User: Which surface of the YubB ferredoxin-like domain-containing protein does this minibinder cover?

Target: MPNWCEGTLKVRGSKEDIINFLKNGIKPMGHFSDSEEAEIKEEEYFMIVKTGKSGFYLNDSRRGFIEEDEIWFDYEQDVLALEYKQAWGIEAHELASISEKYNVDFKIYGYERGMEFNQDIEIHKGTIIKNEEVKFKDYTWECTNPNIGG

Starting binder: SREELDEMDDMLDDFWEVLDNLYDIVEAARDAVKGDGDKYDKYSEMLKILFNMLGSTNEMMIIVKKLKQ

Predicted structure:
């Protein structure tokens, strides 16, 4: 069984950079064919990205998934929150490459209850600011969430 | 039943891992034959198929998660 590490991936950046990330940095899950494109609705104050499937790949990752079939980006928000998981743990260097490509920041606190650790990752426009593993036995505030990861 | 859904989760997780391991093996085989364009292309096609299977397997995991709710 994979060691699924799950958490909320927070995306911060300019409106234009987040829109570009949503248009080009994620792809509908479960399809090889380009015939399954995301439905994008751009409104005056928000953007909606929808898939007719179960979620999105993050970039070209085979191991990292956004588990939302409809993403709402309110242009007045500075931070977009996405439900994310990655097999075998979250790969900070992969996130850093995407962060650099799209000029956005990433922050995620991931939970892996099977191997009893969390990951605390923060990336600023391609630079890894924080990449720490937190063992459950050392944890006092971000303890095990029994419903996430495993 | 919830017990059946838990069994589906376990089988899907195991299947996903088998596919992910196979992907690594095929990728290594492809890289070893870079000088043979025909073989390289055949392994590349297998990788495209495996990529889609990993995504579809994860889709099933998400559906099982929703059925548990």
């Amino acid at each position: 069984m994979p060691n699924w590490c799950e958490g909320t991936l927070k995306v911060r950046g300019s409106k234009e950079d987040i829109i570009n990330f949503l248009k080009n940095g994620i792809k509908p899950m479960g399809h090889f064919s380009d015939s399954e494109e995301a439905e994008i609705k751009e409104e005056e104050y928000f953007m909606i990205v929808k898939t007719g499937k179960s979620g999105f790949y993050l970039n070209d990752s085979r191991r990292g998934f956004i588990e939302e079939d409809e993403i709402w980006f309110d242009y007045e928000q500075d931070v977009l929150a996405l439900e994310y998981k990655q097999a075998w743990g979250i790969e900070a260097h992969e996130l850093a490459s995407i962060s650099e490509k799209y000029n956005v920041d990433f922050k995620i606190y991931g939970y892996e209850r099977g191997m009893e650790f969390n990951q605390d990752i923060e990336i600023h426009k391609g630079t890894i600011i924080k990449n720490e593993e937190v063992k459950f036995k050392d944890y006092t505030w971000e303890c095990t969430n029994p419903n996430i990861g495993g | 039943s919830r017990e059946e859904l838990d069994e589906m989760d376990d089988m899907l997780d195991d299947f996903w891992e088998v596919l992910d391991n196979l992907y690594d093996i095929v990728e290594a085989a492809r890289d070893a034959v870079k000088g043979d364009g025909d073989k390289y292309d055949k392994y590349s096609e297998m990788l495209k198929i495996l990529f889609n299977m990993l995504g579809s397997t994860n889709e099933m995991m998400i559906i099982v998660k929703k059925l548990k709710q």

Expert: It covers strand residues, including Trp4, Tyr57 and Phe65, and the surrounding loops. The binder's first helix meets the target's N-terminus, Arg62, Arg63 and Trp88, while its second runs past the target's Met29, Ser54 and Glu67. All structures here, and all verdicts on whether binding rises, falls or holds, are computed rather than measured.

User: The binder's Asp20, in the first helix, forms salt bridges with the target's Arg62 and Arg63 and a hydrogen bond with its Trp88. Is D20H an improvement on the starting design?

Expert: No, it's a predicted step backward. His20 rests against Trp88 but loses those polar bonds, and the binder's Asp24 also lets go of Arg63. A mostly neutral ring probably cannot replace a negative charge beside arginines.

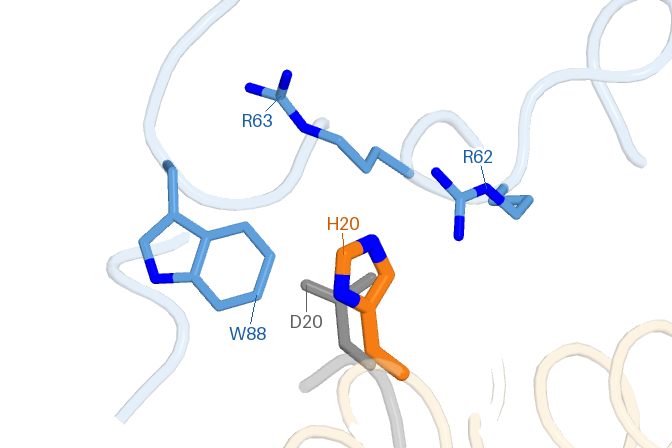
D20H beside the target's Arg62, Arg63 and Trp88, with the old side chain gray, the new one orange and target residues blue. Here and below, any dashes link polar atoms that lie close in one sampled model; a bond that most other predictions lack is treated as absent in the text.

User: Would D20T, replacing that same arginine-pairing aspartate, help or hurt?

Expert: It's predicted to hurt badly, and no reliable bound arrangement emerges. Threonine lacks the charge, and its branch near the backbone suits helices poorly, so both may contribute.

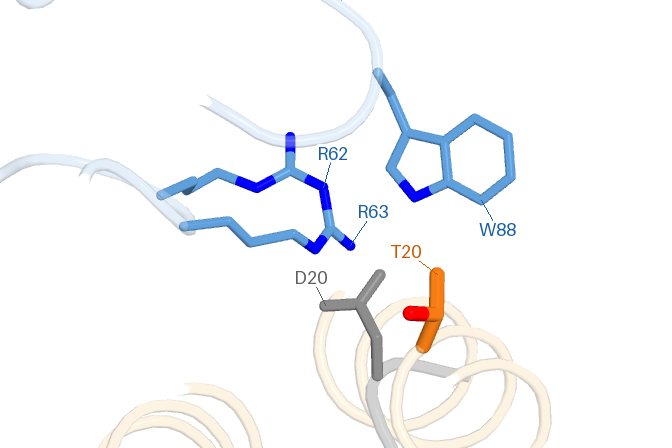
D20T with the target's Arg62, Arg63 and Trp88.

User: The binder's Glu59, in the second helix, lies against the target's Met29, Lys53 and Ser54. How does E59K fare?

Expert: About equally in the predictions, so the starting design remains the current lead. Lys59 keeps touching Lys53 and Ser54 but leaves Met29. Tolerating a reversal suggests that glutamate's charge contributes little here.

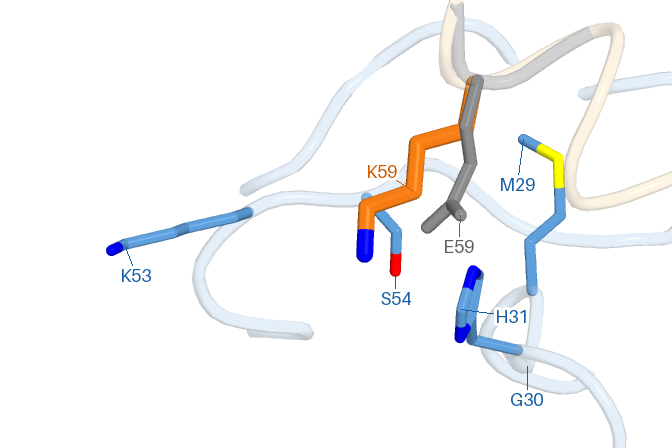
E59K near the target's Met29, Lys53 and Ser54.

User: Farther along that helix, the binder's Lys65 makes a salt bridge with the target's Glu67. Is K65E an improvement?

Expert: No, predicted binding weakens. Glu65 finds a salt bridge with the target's Lys85, but sits close to its Glu6 and Glu67. Repulsion from these acids likely outweighs the new pairing.

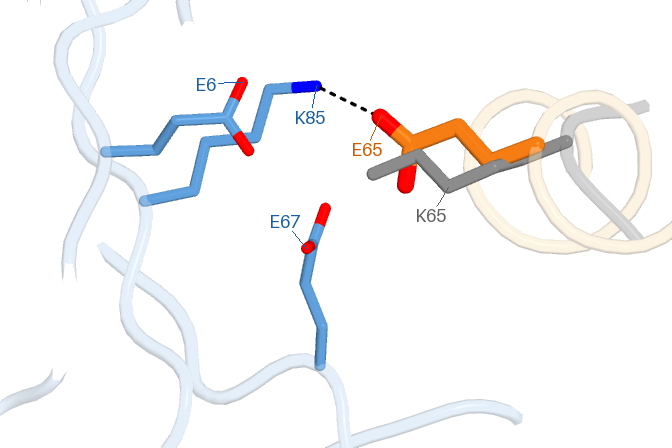
K65E among the target's Glu6, Glu67 and Lys85.

User: The binder's Gly55, in the second helix, only grazes the target's Met29, Gly30, Tyr57 and Phe65. Would G55F help or hurt?

Expert: It's expected to hurt greatly, and the complex cannot be modelled with confidence. Glycine probably lets the helix approach closely, leaving no room for a ring. Sparse contact need not mean empty space.

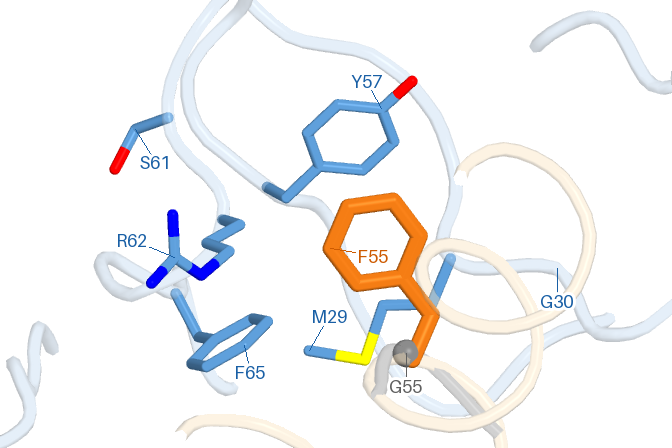
G55F near the target's Met29, Gly30, Tyr57 and Phe65.

User: Back at the binder's Asp20, which pairs with the target's arginines, how does D20N compare with the current lead?

Expert: It fares worse in the predictions, with its placement on the target uncertain. Asparagine has nearly aspartate's shape but is neutral, which points to the charge itself mattering.

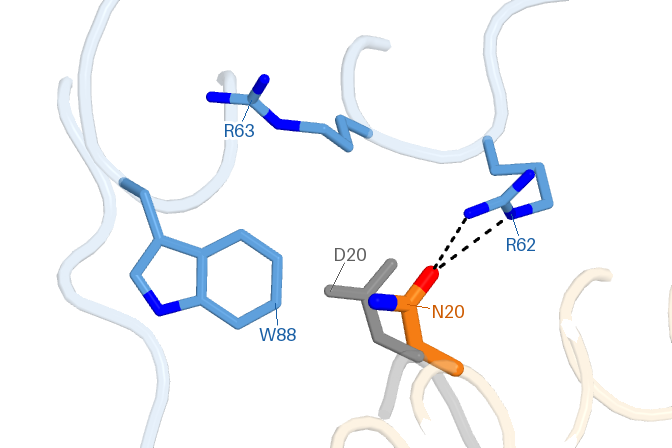
D20N with the target's Arg62, Arg63 and Trp88.

User: The binder's Glu17, in the first helix, hydrogen-bonds to the backbone of the target's Met1 and leans on its Trp88. Is E17D an improvement?

Expert: No, it's a computed setback. Asp17 keeps the Met1 bond but touches the target's Pro2 instead of Trp88, and the binder's Asp20 loses its hydrogen bond to Trp88. Glutamate's extra length may hold that tryptophan in position.

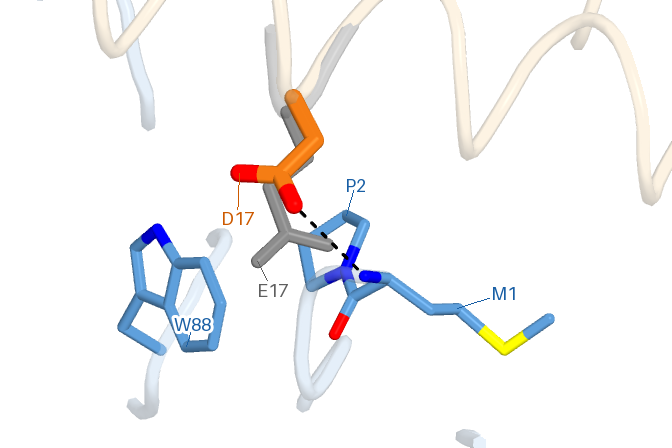
E17D beside the target's Met1, Pro2 and Trp88.

User: Would D20E help or hurt, given the binder aspartate's bonds to the target's Arg62, Arg63 and Trp88?

Expert: Hurt, severely, according to the predictions, which yield no trustworthy complex. Glutamate keeps the charge but carries it one carbon farther out. Together with the other mutants here, this suggests the site needs both negative charge and aspartate's short reach.

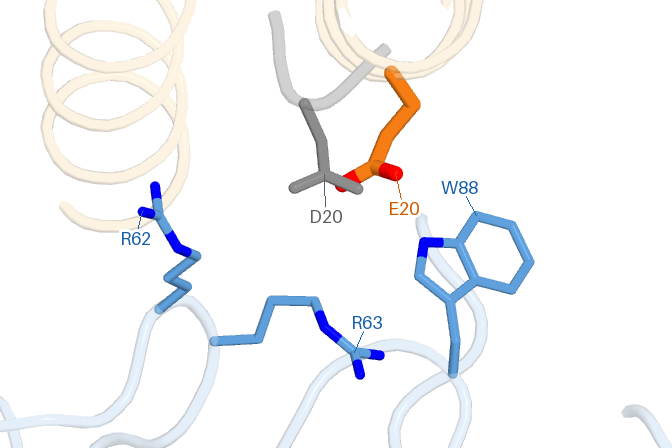
D20E with the target's Arg62, Arg63 and Trp88.

User: How does E59M fare, replacing the binder glutamate that lies against the target's Met29, Lys53 and Ser54?

Expert: Predicted binding is about level, so it isn't kept. Met59 touches Met29 and Lys53 but not Ser54, and the binder's Ile62 loses touch with Met29. Long side chains seem interchangeable here, whether acidic, basic or nonpolar.

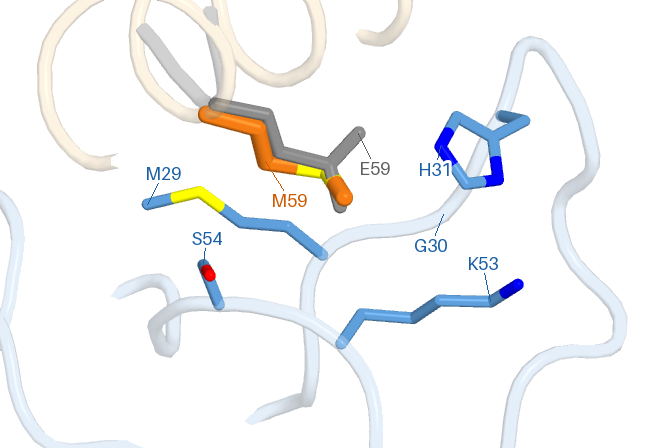
E59M near the target's Met29, Lys53 and Ser54.

User: The binder's Asn58, in the second helix, touches the target's Met29 and Phe65 and hydrogen-bonds to its Lys85. Is N58M an improvement?

Expert: Yes, a predicted improvement, and this mutant becomes the current lead. Met58 gives up the hydrogen bond but nestles against Met29, Phe65 and Lys85 while also reaching the target's Trp4. A flexible nonpolar chain likely suits this largely hydrophobic patch better than a polar amide.

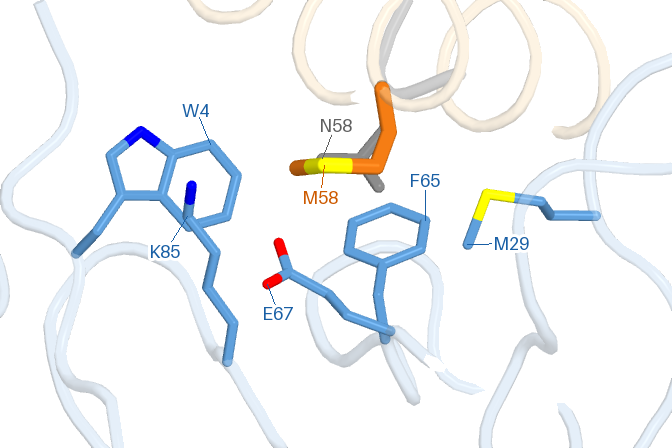
N58M among the target's Trp4, Met29, Phe65 and Lys85.

User: One helical turn on, the binder's Ile62 sits against the target's Met29, Ser54 and Glu67. Would I62W help or hurt?

Expert: Hurt, by the computed comparison with the current lead. Trp62 hydrogen-bonds to the backbone of the target's Lys53 and spreads over its Ser54, Glu67, Glu68 and Asp69, but leaves Met29. The binder's Phe51 and Met58 also lose contacts, so the bulky ring may unseat the helix.

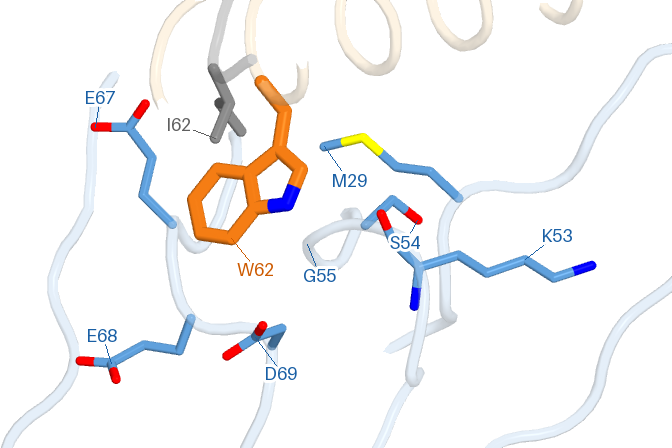
I62W near the target's Met29, Lys53, Ser54, Glu67, Glu68 and Asp69.

User: In the first helix, the binder's Trp16 contacts the target's Pro2, Trp4, Arg63, Phe65 and Ala87. How does W16I fare?

Expert: Far worse in the predictions, with no dependable binding position. Isoleucine is hydrophobic too, but probably too small to span the surface that tryptophan's broad, flat ring covers.

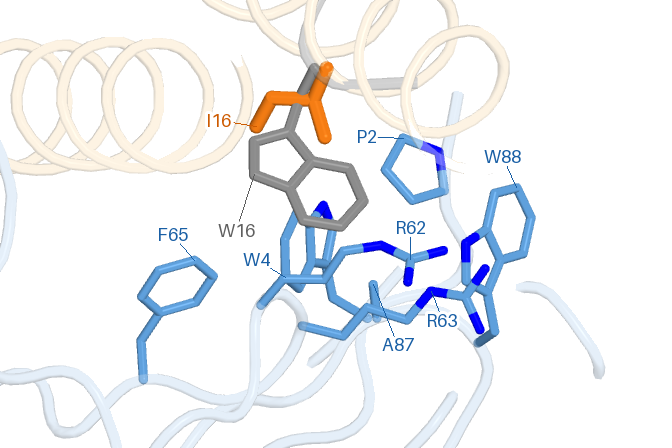
W16I laid onto the earlier design's pose, with the target's Pro2, Trp4, Arg63, Phe65 and Ala87.

User: The binder's Met58 now rests on the target's Trp4, Met29, Phe65 and Lys85. Is M58L an improvement?

Expert: No, it's expected to bind less well. Leu58 keeps these partners except Lys85. The backbone of the binder's Gly55 gains a hydrogen bond to the target's Tyr57, but the binder's Trp16 and Phe51 lose contacts. Shorter, branched leucine likely fits less snugly.

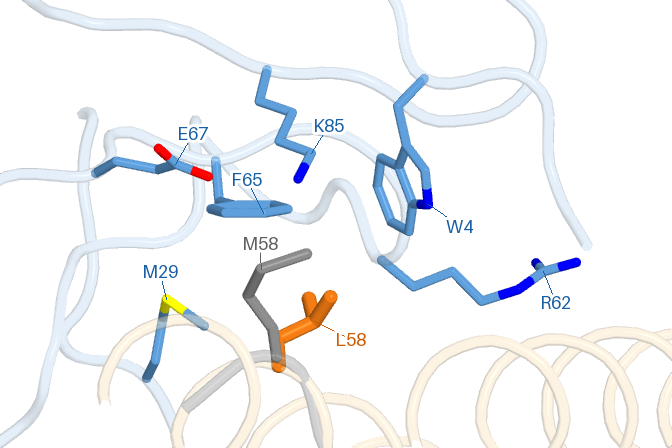
M58L among the target's Trp4, Met29, Phe65 and Lys85.

User: The binder's Asp10, early in the first helix, just brushes the target's Met1. Would D10F help or hurt?

Expert: It's predicted to help, and it joins N58M in the current lead. Phe10 settles against Met1, plausibly because an aromatic ring is a better partner for methionine than a carboxylate is. Hydrogen bonds also appear from the binder's Asn52 to the target's His31 backbone, and from the binder's Gly55 backbone to the target's Tyr57.

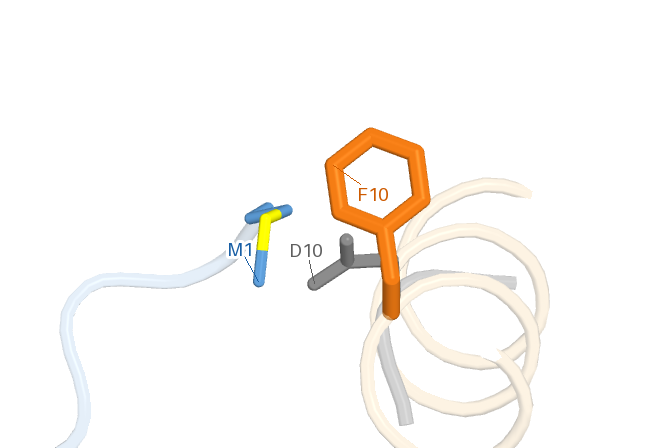
D10F beside the target's Met1.

User: In this lead, the binder's Glu59 touches the target's Met29, Lys53 and Ser54, with backbone-mediated hydrogen bonds to Ser54. How does E59D fare?

Expert: Better in the predictions, and it's carried forward. Asp59 retains those bonds, stays against Met29 and Lys53, and adds a side-chain hydrogen bond to Ser54, although the binder's Lys65 loses a salt bridge to the target's Glu6. Since lysine and methionine made little difference here, the gain probably comes from a short acceptor meeting the serine precisely.

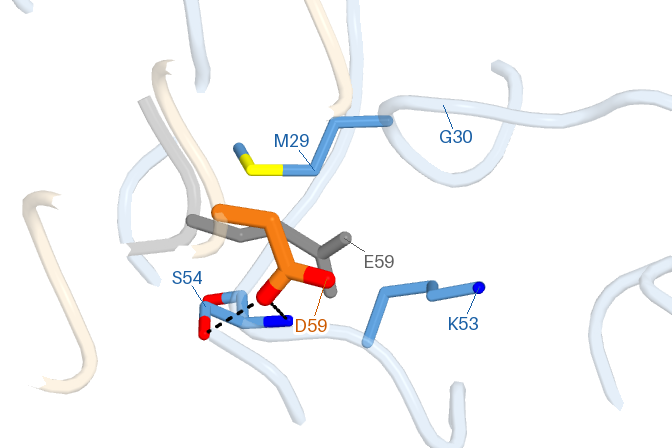
E59D near the target's Met29, Lys53 and Ser54.

User: The binder's Asp31, in the first helix, has no lasting contact with the target. Is D31E an improvement?

Expert: No, predicted binding is on par, and the current lead stands. Glu31 makes no lasting contact either, as one might expect of a conservative change away from the interface.

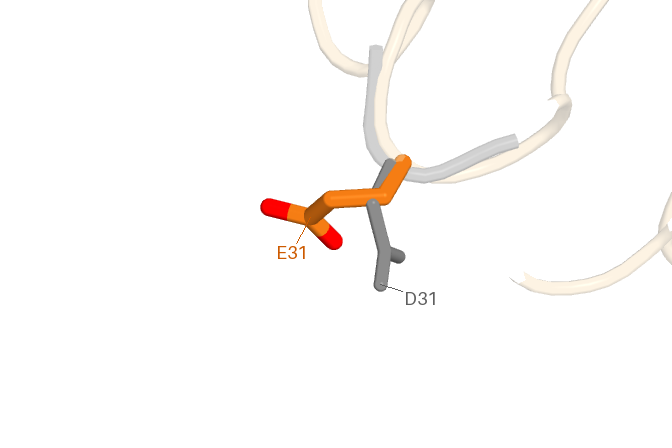
D31E, with no target residue close enough to be drawn.

User: The binder's Glu27, in the same helix, only skims the target's Arg62. Would E27A help or hurt?

Expert: Neither, really, in the predictions, so Glu27 stays. Ala27 has no persistent target contact. The glutamate seems too peripheral to matter much, with the binder's Asp20 and Asp24 already pairing with that arginine.

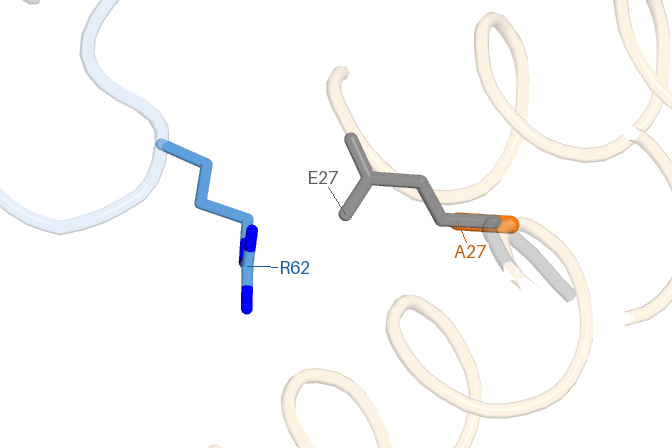
E27A near the target's Arg62.

User: How does M58F fare, replacing the binder methionine that sits on the target's Trp4, Met29, Phe65 and Lys85?

Expert: Its predicted binding is much worse. Phe58 touches all of them plus the target's Glu67, yet the backbone of the binder's Asp59 loses its hydrogen bond to the target's Ser54. The rigid ring may prop the helix away. As with leucine, being hydrophobic seems insufficient without methionine's slim, flexible shape.

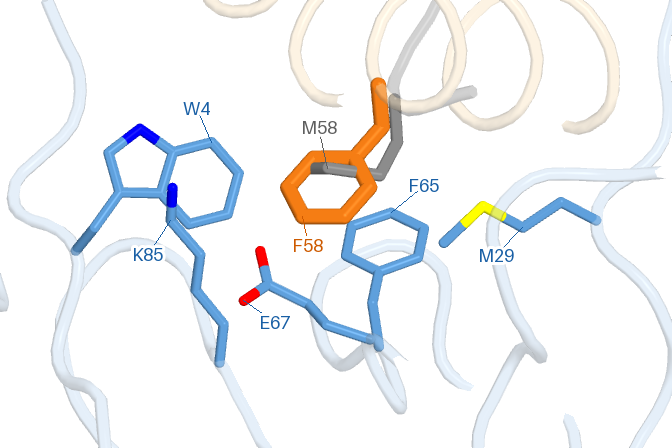
M58F among the target's Trp4, Met29, Phe65, Glu67 and Lys85.

User: Which design comes out best overall?

Expert: The one carrying D10F, N58M and E59D. It is predicted to bind far better than the starting design, and its interface is modelled with confidence.

Final binder: SREELDEMDFMLDDFWEVLDNLYDIVEAARDAVKGDGDKYDKYSEMLKILFNMLGSTMDMMIIVKKLKQ

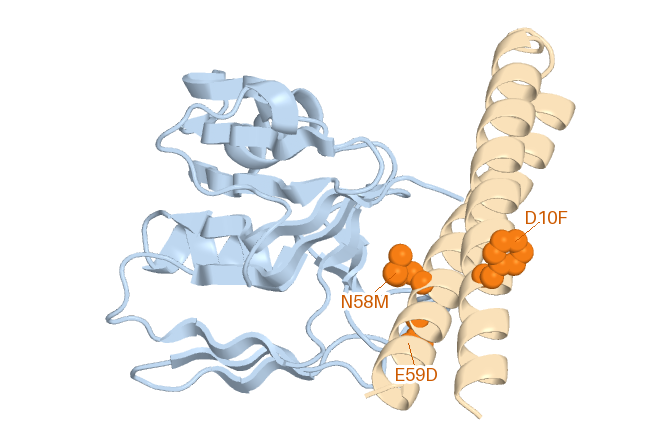
The whole final complex, with the target pale blue, the binder pale orange and side chains that differ from the start as orange spheres.

User: What does this target want from a binder?

Expert: On the binder's first helix, the predictions favor Asp20 against the target's Arg62 and Arg63, the broad ring of Trp16 over the target's Trp4 and Phe65, a full-length Glu17 reaching the target's Trp88, and an aromatic Phe10 on the target's Met1.

On the second helix, they favor tiny Gly55 at the close approach, flexible Met58 in the hydrophobic patch, short Asp59 bonding to the target's Ser54, moderately sized Ile62, and positive Lys65 facing the target's Glu67. Binder positions 27 and 31 appear tolerant.

They argue against neutralizing or lengthening the binder's Asp20, shrinking its Trp16 or Glu17, placing an acid at 65 or leucine at 58, and putting large rings at 55, 58 or 62, where fit seems to count for more than added contact.